# Designing an antibody against a TF-B3 domain-containing protein

An arginine sits beside a tyrosine in a loop of the target, a TF-B3 domain-containing protein from Corchorus. The rest of the site spans strands, another loop and a helix, where more arginines and a lysine add positive charge. The binder is an antibody Fv.

Target sequence: MALCSKIIEHDDTGRYLTINQIYTEPFPSAAASGKLRVEDNNGIVWILSYRVKSGGTRVFSGDWPRFVQNYKVKAGNTIVIGMNGTGSTDHKIEVM

Starting binder: VH: QVQLVQSGSELKKPGASVKVSCKASGYTFTEHDINWVRQAPGQGLEWMGWIDTGYGFPTYAQGFTGRFVFSLDTSVSTAYLQISSLKAEDTAVYYCARALEDDDDDDGFIDVMDVWGQGTTVTVSS VL: DIQMTQSPSTLSASVGDRVTITCRASQSIEKWLAWYQQKPGKAPKLLIYKASTLQSGVPSRFSGSGSGTEFTLTISSLQPDDFATYYCQQAYDSLYTFGQGTKLEIK

Predicted structure:
Amino acid sequence: MALCSKIIEHDDTGRYLTINQIYTEPFPSAAASGKLRVEDNNGIVWILSYRVKSGGTRVFSGDWPRFVQNYKVKAGNTIVIGMNGTGSTDHKIEVM
Amino acid sequence: QVQLVQSGSELKKPGASVKVSCKASGYTFTEHDINWVRQAPGQGLEWMGWIDTGYGFPTYAQGFTGRFVFSLDTSVSTAYLQISSLKAEDTAVYYCARALEDDDDDDGFIDVMDVWGQGTTVTVSS
Amino acid sequence: DIQMTQSPSTLSASVGDRVTITCRASQSIEKWLAWYQQKPGKAPKLLIYKASTLQSGVPSRFSGSGSGTEFTLTISSLQPDDFATYYCQQAYDSLYTFGQGTKLEIK
């Protein structure tokens, strides 16, 4: 189940991933800025620092540039963060 | 007012262990990560890693994934560095440093070290 | 993984001189570079972050510039208090690295 997603833009392939959520319960919560542990399909855990900016934009950093380099993430790819039902972390991350 | 105070110098023999403390004051401890930085005699600064003070999850730089353990006691606003199986090459000054928190919508996280402890000299000799 | 290389390793200068120290990254780190000053026996002190933003309390004679792979720290008119070792640090990814340092000595 997807909690947030984005079609990657060129500016997302650097230090930050920026997600403008329009969900009724945006993820991650504004009150819980900090760290998000996400597991990918290869079982690698990435730690994404996140902050909720005024206006609701979620900005992810931390391991993000290393994730981009590892999977050669480019504009047009889709990033999905969702619940991790069977993994070692509460959340998972996928590149499509 | 914001400060990090580290435990005193340690003289140890090879094979022993040491635990360095870093007590924070003047700010909310769990809102700023703690970095550990090593400086061997006459050498430059070497980032060892950091610990998330909110959840207690450490990240270690390459070369520091074995004998080095970061931990916390949030009830006394203190971070710890433990080094086991000490070697002569562990002789260094060890610093703790607070991550700078940007206060709102200026590019998010800045990930620099704005407040440093005074350093703890660990000397390992036979 | 990201290597930071400073130049020069040692710099001799006189009070009143304008000095420039450079830092080169092995890949683009955009603007995510910090500069620190360290005096003997003391902890490092943050001078500049985001390549060019002065930390509070740092004298205006210090300035930083650059982006991508090449960065400079400039001291416009050297004061006695400025003789120290200077380090750059990348803050682009979660595995930070320091440059090897530049020692600024009195001539």

All structures and binding effects described here are computed predictions rather than laboratory measurements. Binder residues are marked VH or VL, unmarked residues belong to the target, and numbering is sequential along each chain.

At the start, the loop arginine, R15, meets VH F109, VH D111, VL W32, VL A91 and VL Y92. On the strands, K35 meets VH D33, VH W50 and VH D52, while CDR-L3 reaches R66 in the helix. Each mutant is made from the template, the best design so far.

## Mutant 1

Problem: Do VL Y92E, VL S94Y and VL L95Q make this a better binder?

Solution: No, they are predicted to make it a far worse one. In the template's CDR-L3, VL Y92 rests against G14, R15 and P65, VL S94 hydrogen-bonds to D63, and VL L95 lies against R66. The mutant cannot be placed reliably on the target, so its contacts are unknown. Lost packing is a plausible cause, but no single mutation can be blamed.

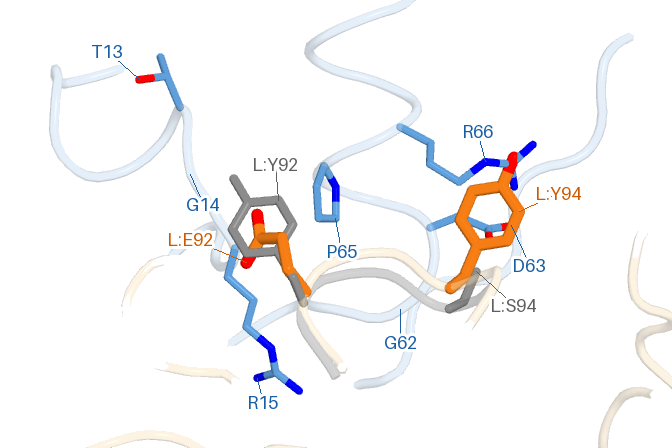
VL S94Y and VL Y92E are overlaid on the template's pose near R15, D63 and P65, with old side chains gray, new ones orange and target residues blue. Only one of the repeated predictions is pictured each time, with dashes for its possible hydrogen bonds; the text goes by what most predictions agree on, which may be fewer bonds.

## Mutant 2

Problem: Is binding weaker or stronger with VH F57I, VH G108E and VH D111W?

Solution: Stronger, according to the prediction. In CDR-H2, VH I57 keeps the contact with R37. In CDR-H3, VH E108 makes a backbone hydrogen bond to R51, which the glycine only grazes, and VH W111 trades a salt bridge with R15 for packing against S49 and G62. Nearby, VH F109 gains packing with Y16 and S61, while VL W32 loses Y16. A closer CDR-H3 fit may outweigh the lost charge pair. All three mutations enter the template.

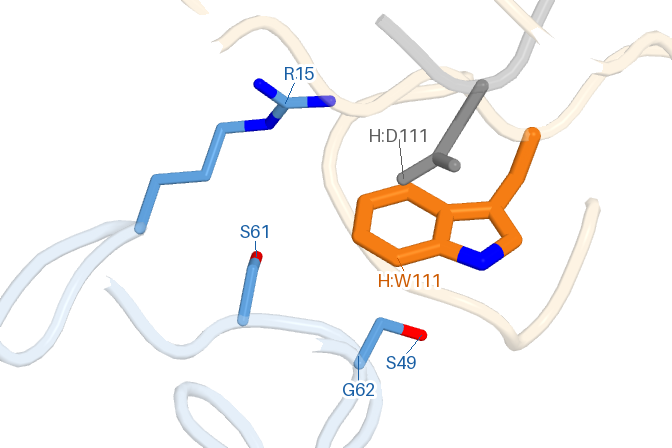
VH D111W is shown with R15, S49, S61 and G62.

## Mutant 3

Problem: Which word describes the predicted binding consequence of VH F109E, VL A91G and VL S94K?

Solution: Decline, and a large one. The ring of VH F109 lies against Y16, S49, Y50, R51, V59 and S61; glutamate offers hydrogen bonds but loses that packing. VL G91 preserves the backbone bond to R15. VL K94 gives up the hydrogen bond to D63 and brings a positive charge close to K35. Both lost packing and repulsion could contribute.

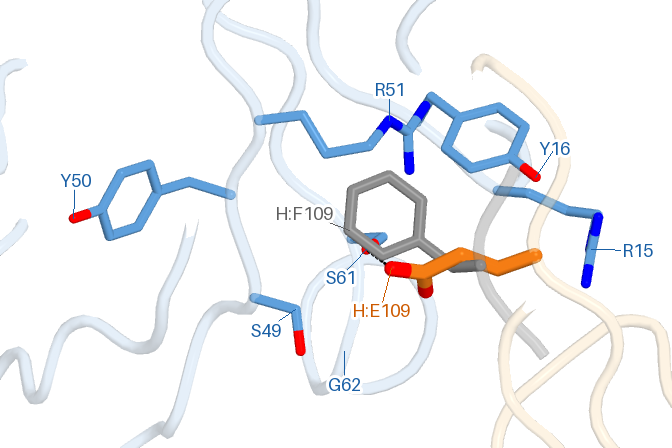
VH F109E is shown among R15, Y16, S49, Y50, R51 and S61.

## Mutant 4

Problem: Is binding impaired by VH W50S, VH F109Q and VL W32D?

Solution: Yes, predicted binding is severely impaired. Each mutation removes an aromatic side chain: VH W50 from K35 and I47, VH F109 from the patch around Y16 and Y50, and VL W32 from R15. No dependable bound arrangement emerges. The smaller polar replacements probably cannot supply the same broad surfaces.

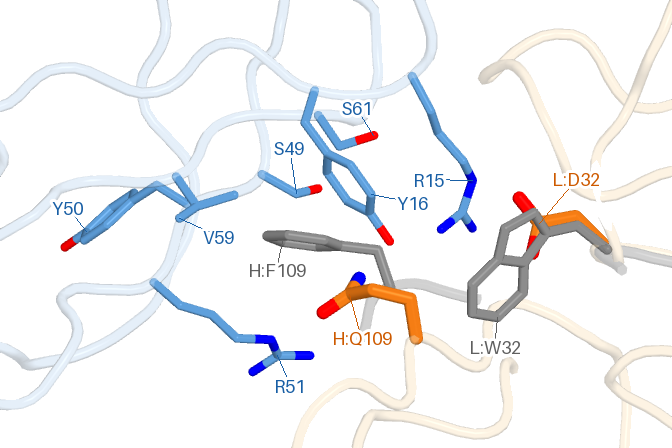
VH F109Q and VL W32D are overlaid on the template's pose beside R15, Y16, Y50 and R51.

## Mutant 5

Problem: Is this binder improved by VH A99P, VH E108D and VL L95P?

Solution: It appears not; modelled binding worsens greatly. In the template, VH A99 has no steady target contact, VH E108 bonds to R51 through its backbone, and VL L95 touches R66. How the mutant sits is uncertain. Proline restricts the backbone and removes its hydrogen-bond donor, so either CDR3 loop might be distorted.

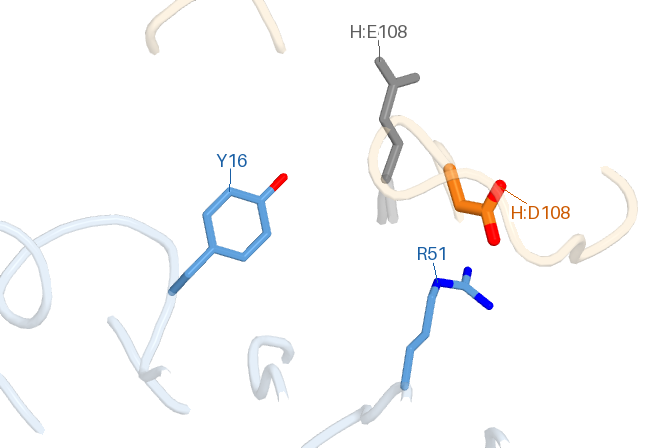
VH E108D is superimposed on the template's pose near Y16 and R51.

## Mutant 6

Problem: How would you characterise the impact of VH D33M, VH E108L and VL Y92K on the bound state?

Solution: The computed bound state is strongly destabilised. The mutations remove the acid pairing with K35, the acid near R51 and the ring against R15 and P65. With no trustworthy placement, new contacts cannot be read. Losing acids while adding a lysine probably suits this positive surface poorly.

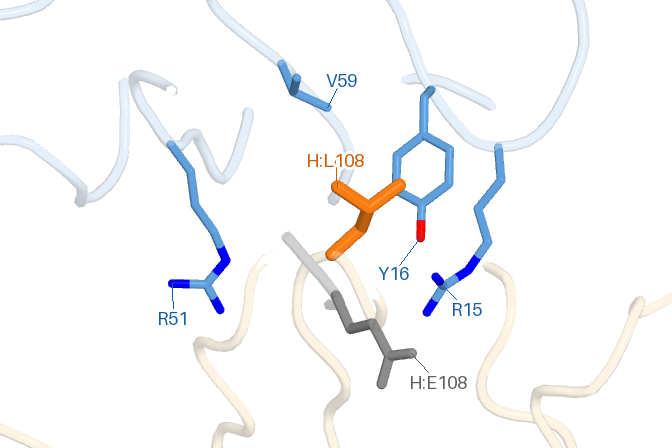
VH E108L is laid onto the template's pose with R15, Y16, R51 and V59.

## Mutant 7

Problem: Do VH D107E, VL Y92S and VL L95P make this a better binder?

Solution: No, the prediction is for a much worse one. VH D107 only brushes R51 and K53 in the template, and glutamate keeps its charge. The CDR-L3 mutations are more drastic, replacing side chains that lie against R15, P65 and R66. They are the likelier cause, though neither is isolated and the mutant's position is unresolved.

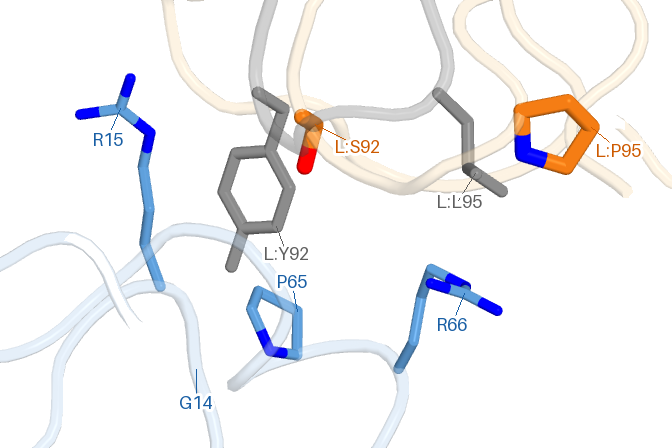
VL Y92S and VL L95P are overlaid on the template's pose near G14, R15, P65 and R66.

## Mutant 8

Problem: Is binding weaker or stronger with VH E108F, VH I110F and VL D93N?

Solution: It is expected to be much weaker. In the template, VH E108 bonds to R51, but VH I110 merely grazes R15, and VL D93 only skims G62, P65 and R66. The mutant has no reliable docking arrangement. Bulky rings may disturb CDR-H3, and losing acids may reduce attraction to the site.

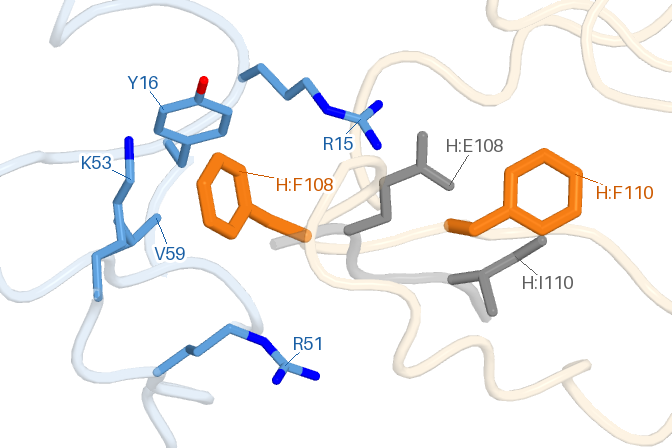
VH E108F and VH I110F are shown with R15, Y16, R51, K53 and V59.

## Mutant 9

Problem: Which word sums up the predicted effect of VH D33Q on binding?

Solution: Decline. VH D33, in CDR-H1, forms a salt bridge with K35, whereas neutral glutamine hardly touches that lysine. Because this mutation comes alone, the loss belongs to this position, and the missing charge pair is the likely reason.

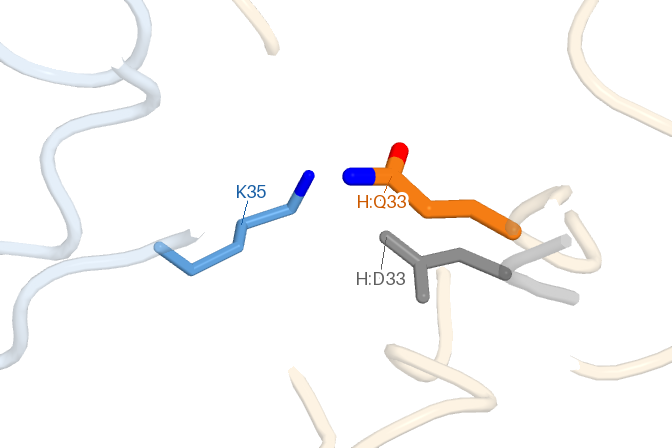
VH D33Q is shown beside K35.

## Mutant 10

Problem: Is binding impaired by VH D104P?

Solution: No, predicted binding is roughly preserved. Neither aspartate nor proline makes steady target contact from this CDR-H3 position, which may explain the tolerance. VH E101 gains a salt bridge with K35 without evident benefit. The mutation is not carried forward.

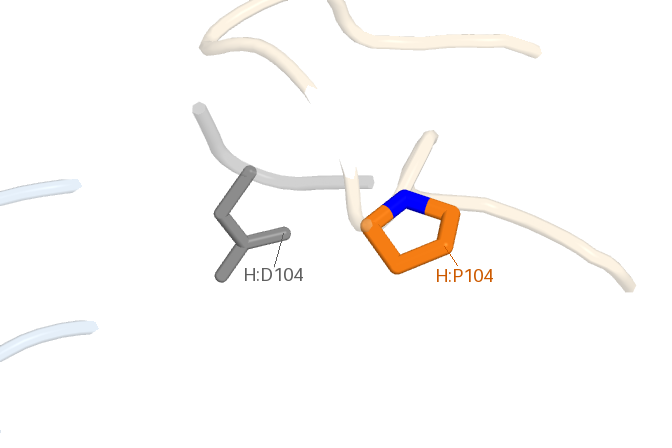
VH D104P is shown with the template laid onto the mutant's pose and no target residue close enough to draw.

## Mutant 11

Problem: Is this binder improved by VH I57F, VH E108D and VH W111D?

Solution: It appears not; modelled binding stays about the same. VH F57 keeps R37 and adds I47, while VH D111 swaps packing at S49 and G62 for the original salt bridge with R15. VH D108 retains the backbone bond to R51 and also pairs with K53.

This mutant differs from the starting binder only by VH G108D, yet it matches the template. That suggests an acid in place of VH G108 explains much of mutant 2's gain. The template is unchanged.

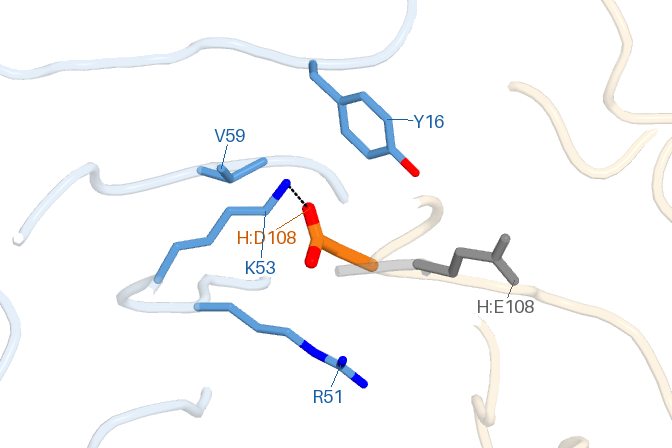
VH E108D is shown with Y16, R51, K53 and V59.

## Mutant 12

Problem: What is the impact of VH D102S, VH D107I and VL Y92W on the bound state?

Solution: The bound state is predicted to be destabilised. Both CDR-H3 positions touch R51 only lightly, before and after. VL W92 keeps the packing and its own backbone bond with R15 and reaches G14, but loses P65 and the hydrogen bond to the backbone of R15. Either that altered fit or the reduced negative charge could be responsible.

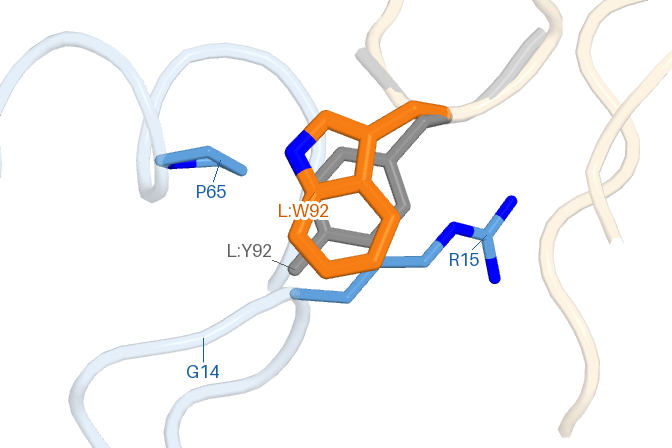
VL Y92W is shown against G14, R15 and P65.

## Mutant 13

Problem: Do VH D33H, VH D102E and VH D107K make this a better binder?

Solution: No, it is computed to be far worse. VH H33 touches K35 without the salt bridge, and VH W50 loses its packing there. Yet VH E102 now bonds to S33 and pairs with R51, VH K107 engages R51 more closely, and VH E101 pairs with K35. Losing VH D33 probably contributes, as in mutant 9, but the contacts do not explain the size of the decline.

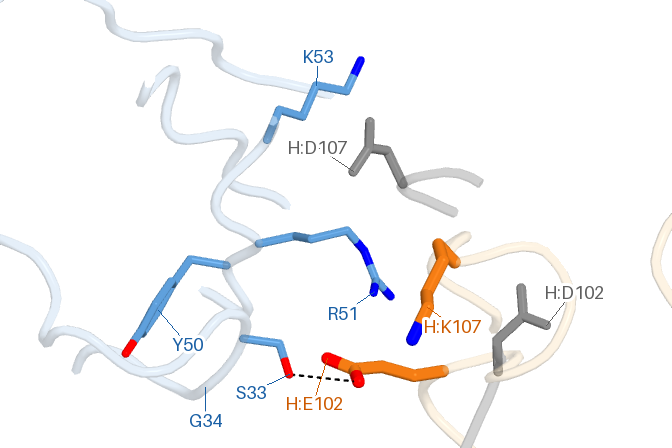
VH D102E and VH D107K are shown near S33, R51 and K53.

## Mutant 14

Problem: Is binding weaker or stronger with VL W32E?

Solution: Far weaker, by prediction. VL W32, in CDR-L1, lies against R15; with glutamate there, no convincing complex emerges. An acid might seem a natural partner for arginine, but this lone mutation suggests that the broad ring provides packing or loop support that charge cannot replace.

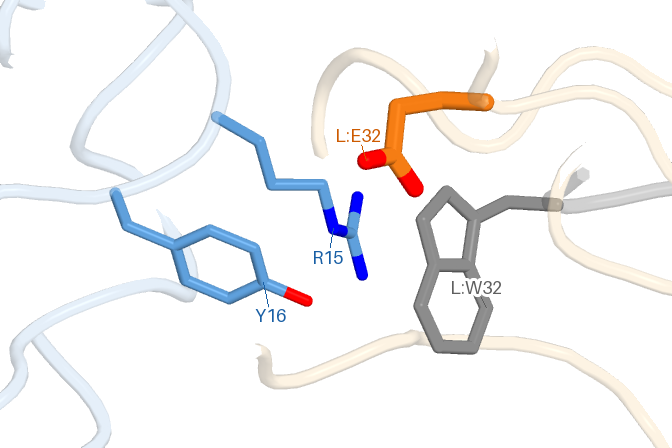
VL W32E is superimposed on the template's pose beside R15 and Y16.

## Mutant 15

Problem: Which word describes the predicted binding consequence of VH E31S, VH Y55Q and VL L95F?

Solution: Improvement. The VH positions, in CDR-H1 and CDR-H2, have no steady target contact before or after. VL F95 lies against R66 as leucine does, and VH E101 gains a salt bridge with K35. A flat ring may suit arginine better, but no mutation can be credited individually. All three join the template.

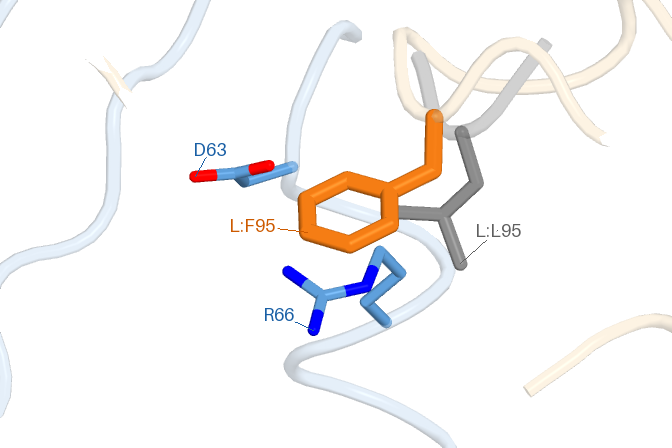
VL L95F is shown with D63 and R66.

## Mutant 16

Problem: Is binding impaired by VH P58I?

Solution: Not at all; predicted binding is enhanced. The proline has no steady target contact, and isoleucine only brushes I47. Its CDR-H2 neighbours change more: VH D52 and VH Q55 close against K35, and VH Q55 hydrogen-bonds to that lysine's backbone, while VH E101 loses its salt bridge. Replacing proline may let the loop settle closer to the strand. The mutation is kept.

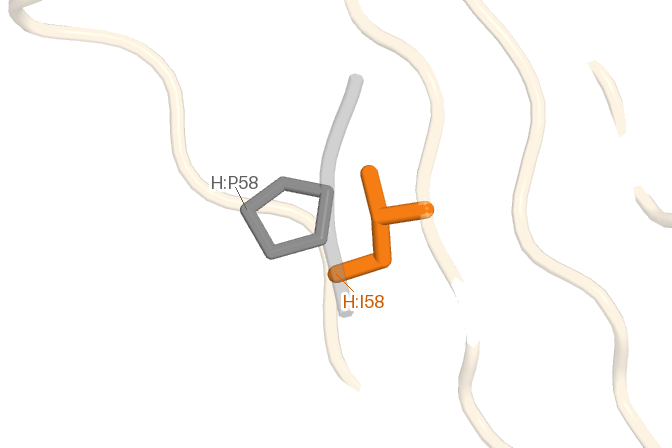
VH P58I is shown with no target residue near enough to draw.

## The resulting design

Mutant 16 is the best design overall and is predicted to bind far better than the start. It carries VH E31S, VH Y55Q, VH F57I, VH P58I, VH G108E, VH D111W and VL L95F, and its interface is modelled with confidence.

Final binder: VH: QVQLVQSGSELKKPGASVKVSCKASGYTFTSHDINWVRQAPGQGLEWMGWIDTGQGIITYAQGFTGRFVFSLDTSVSTAYLQISSLKAEDTAVYYCARALEDDDDDDEFIWVMDVWGQGTTVTVSS VL: DIQMTQSPSTLSASVGDRVTITCRASQSIEKWLAWYQQKPGKAPKLLIYKASTLQSGVPSRFSGSGSGTEFTLTISSLQPDDFATYYCQQAYDSFYTFGQGTKLEIK

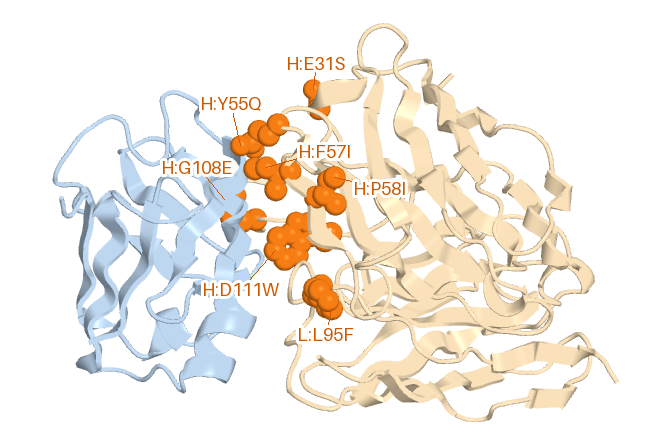
The final complex is shown with the target pale blue, the binder pale orange and side chains that differ from the start as orange spheres.

## What this target wants

The predictions favour aromatic packing combined with well-placed acids. Around R15, they favour tryptophan at VL 32 and backbone hydrogen bonds from CDR-L3 and CDR-H3. Tyrosine at VL 92, phenylalanine at VH 109 against Y16 and the strands, and phenylalanine at VL 95 against R66 also appear suitable, though that evidence comes from combined mutations.

At K35, the predictions favour aspartate at VH 33, with VH W50, VH D52 and VH Q55 alongside and isoleucine rather than proline at VH 58. Near R51, either acid suits VH 108. There seems to be more latitude at VH 57, VH 104 and VH 111.

The predictions argue against neutralising VH D33 or exchanging the interface rings at VL 32, VL 92 and VH 109 for polar or charged side chains. More tentatively, they disfavour added lysines, bulky hydrophobic residues at VH 108, and proline at VL 95.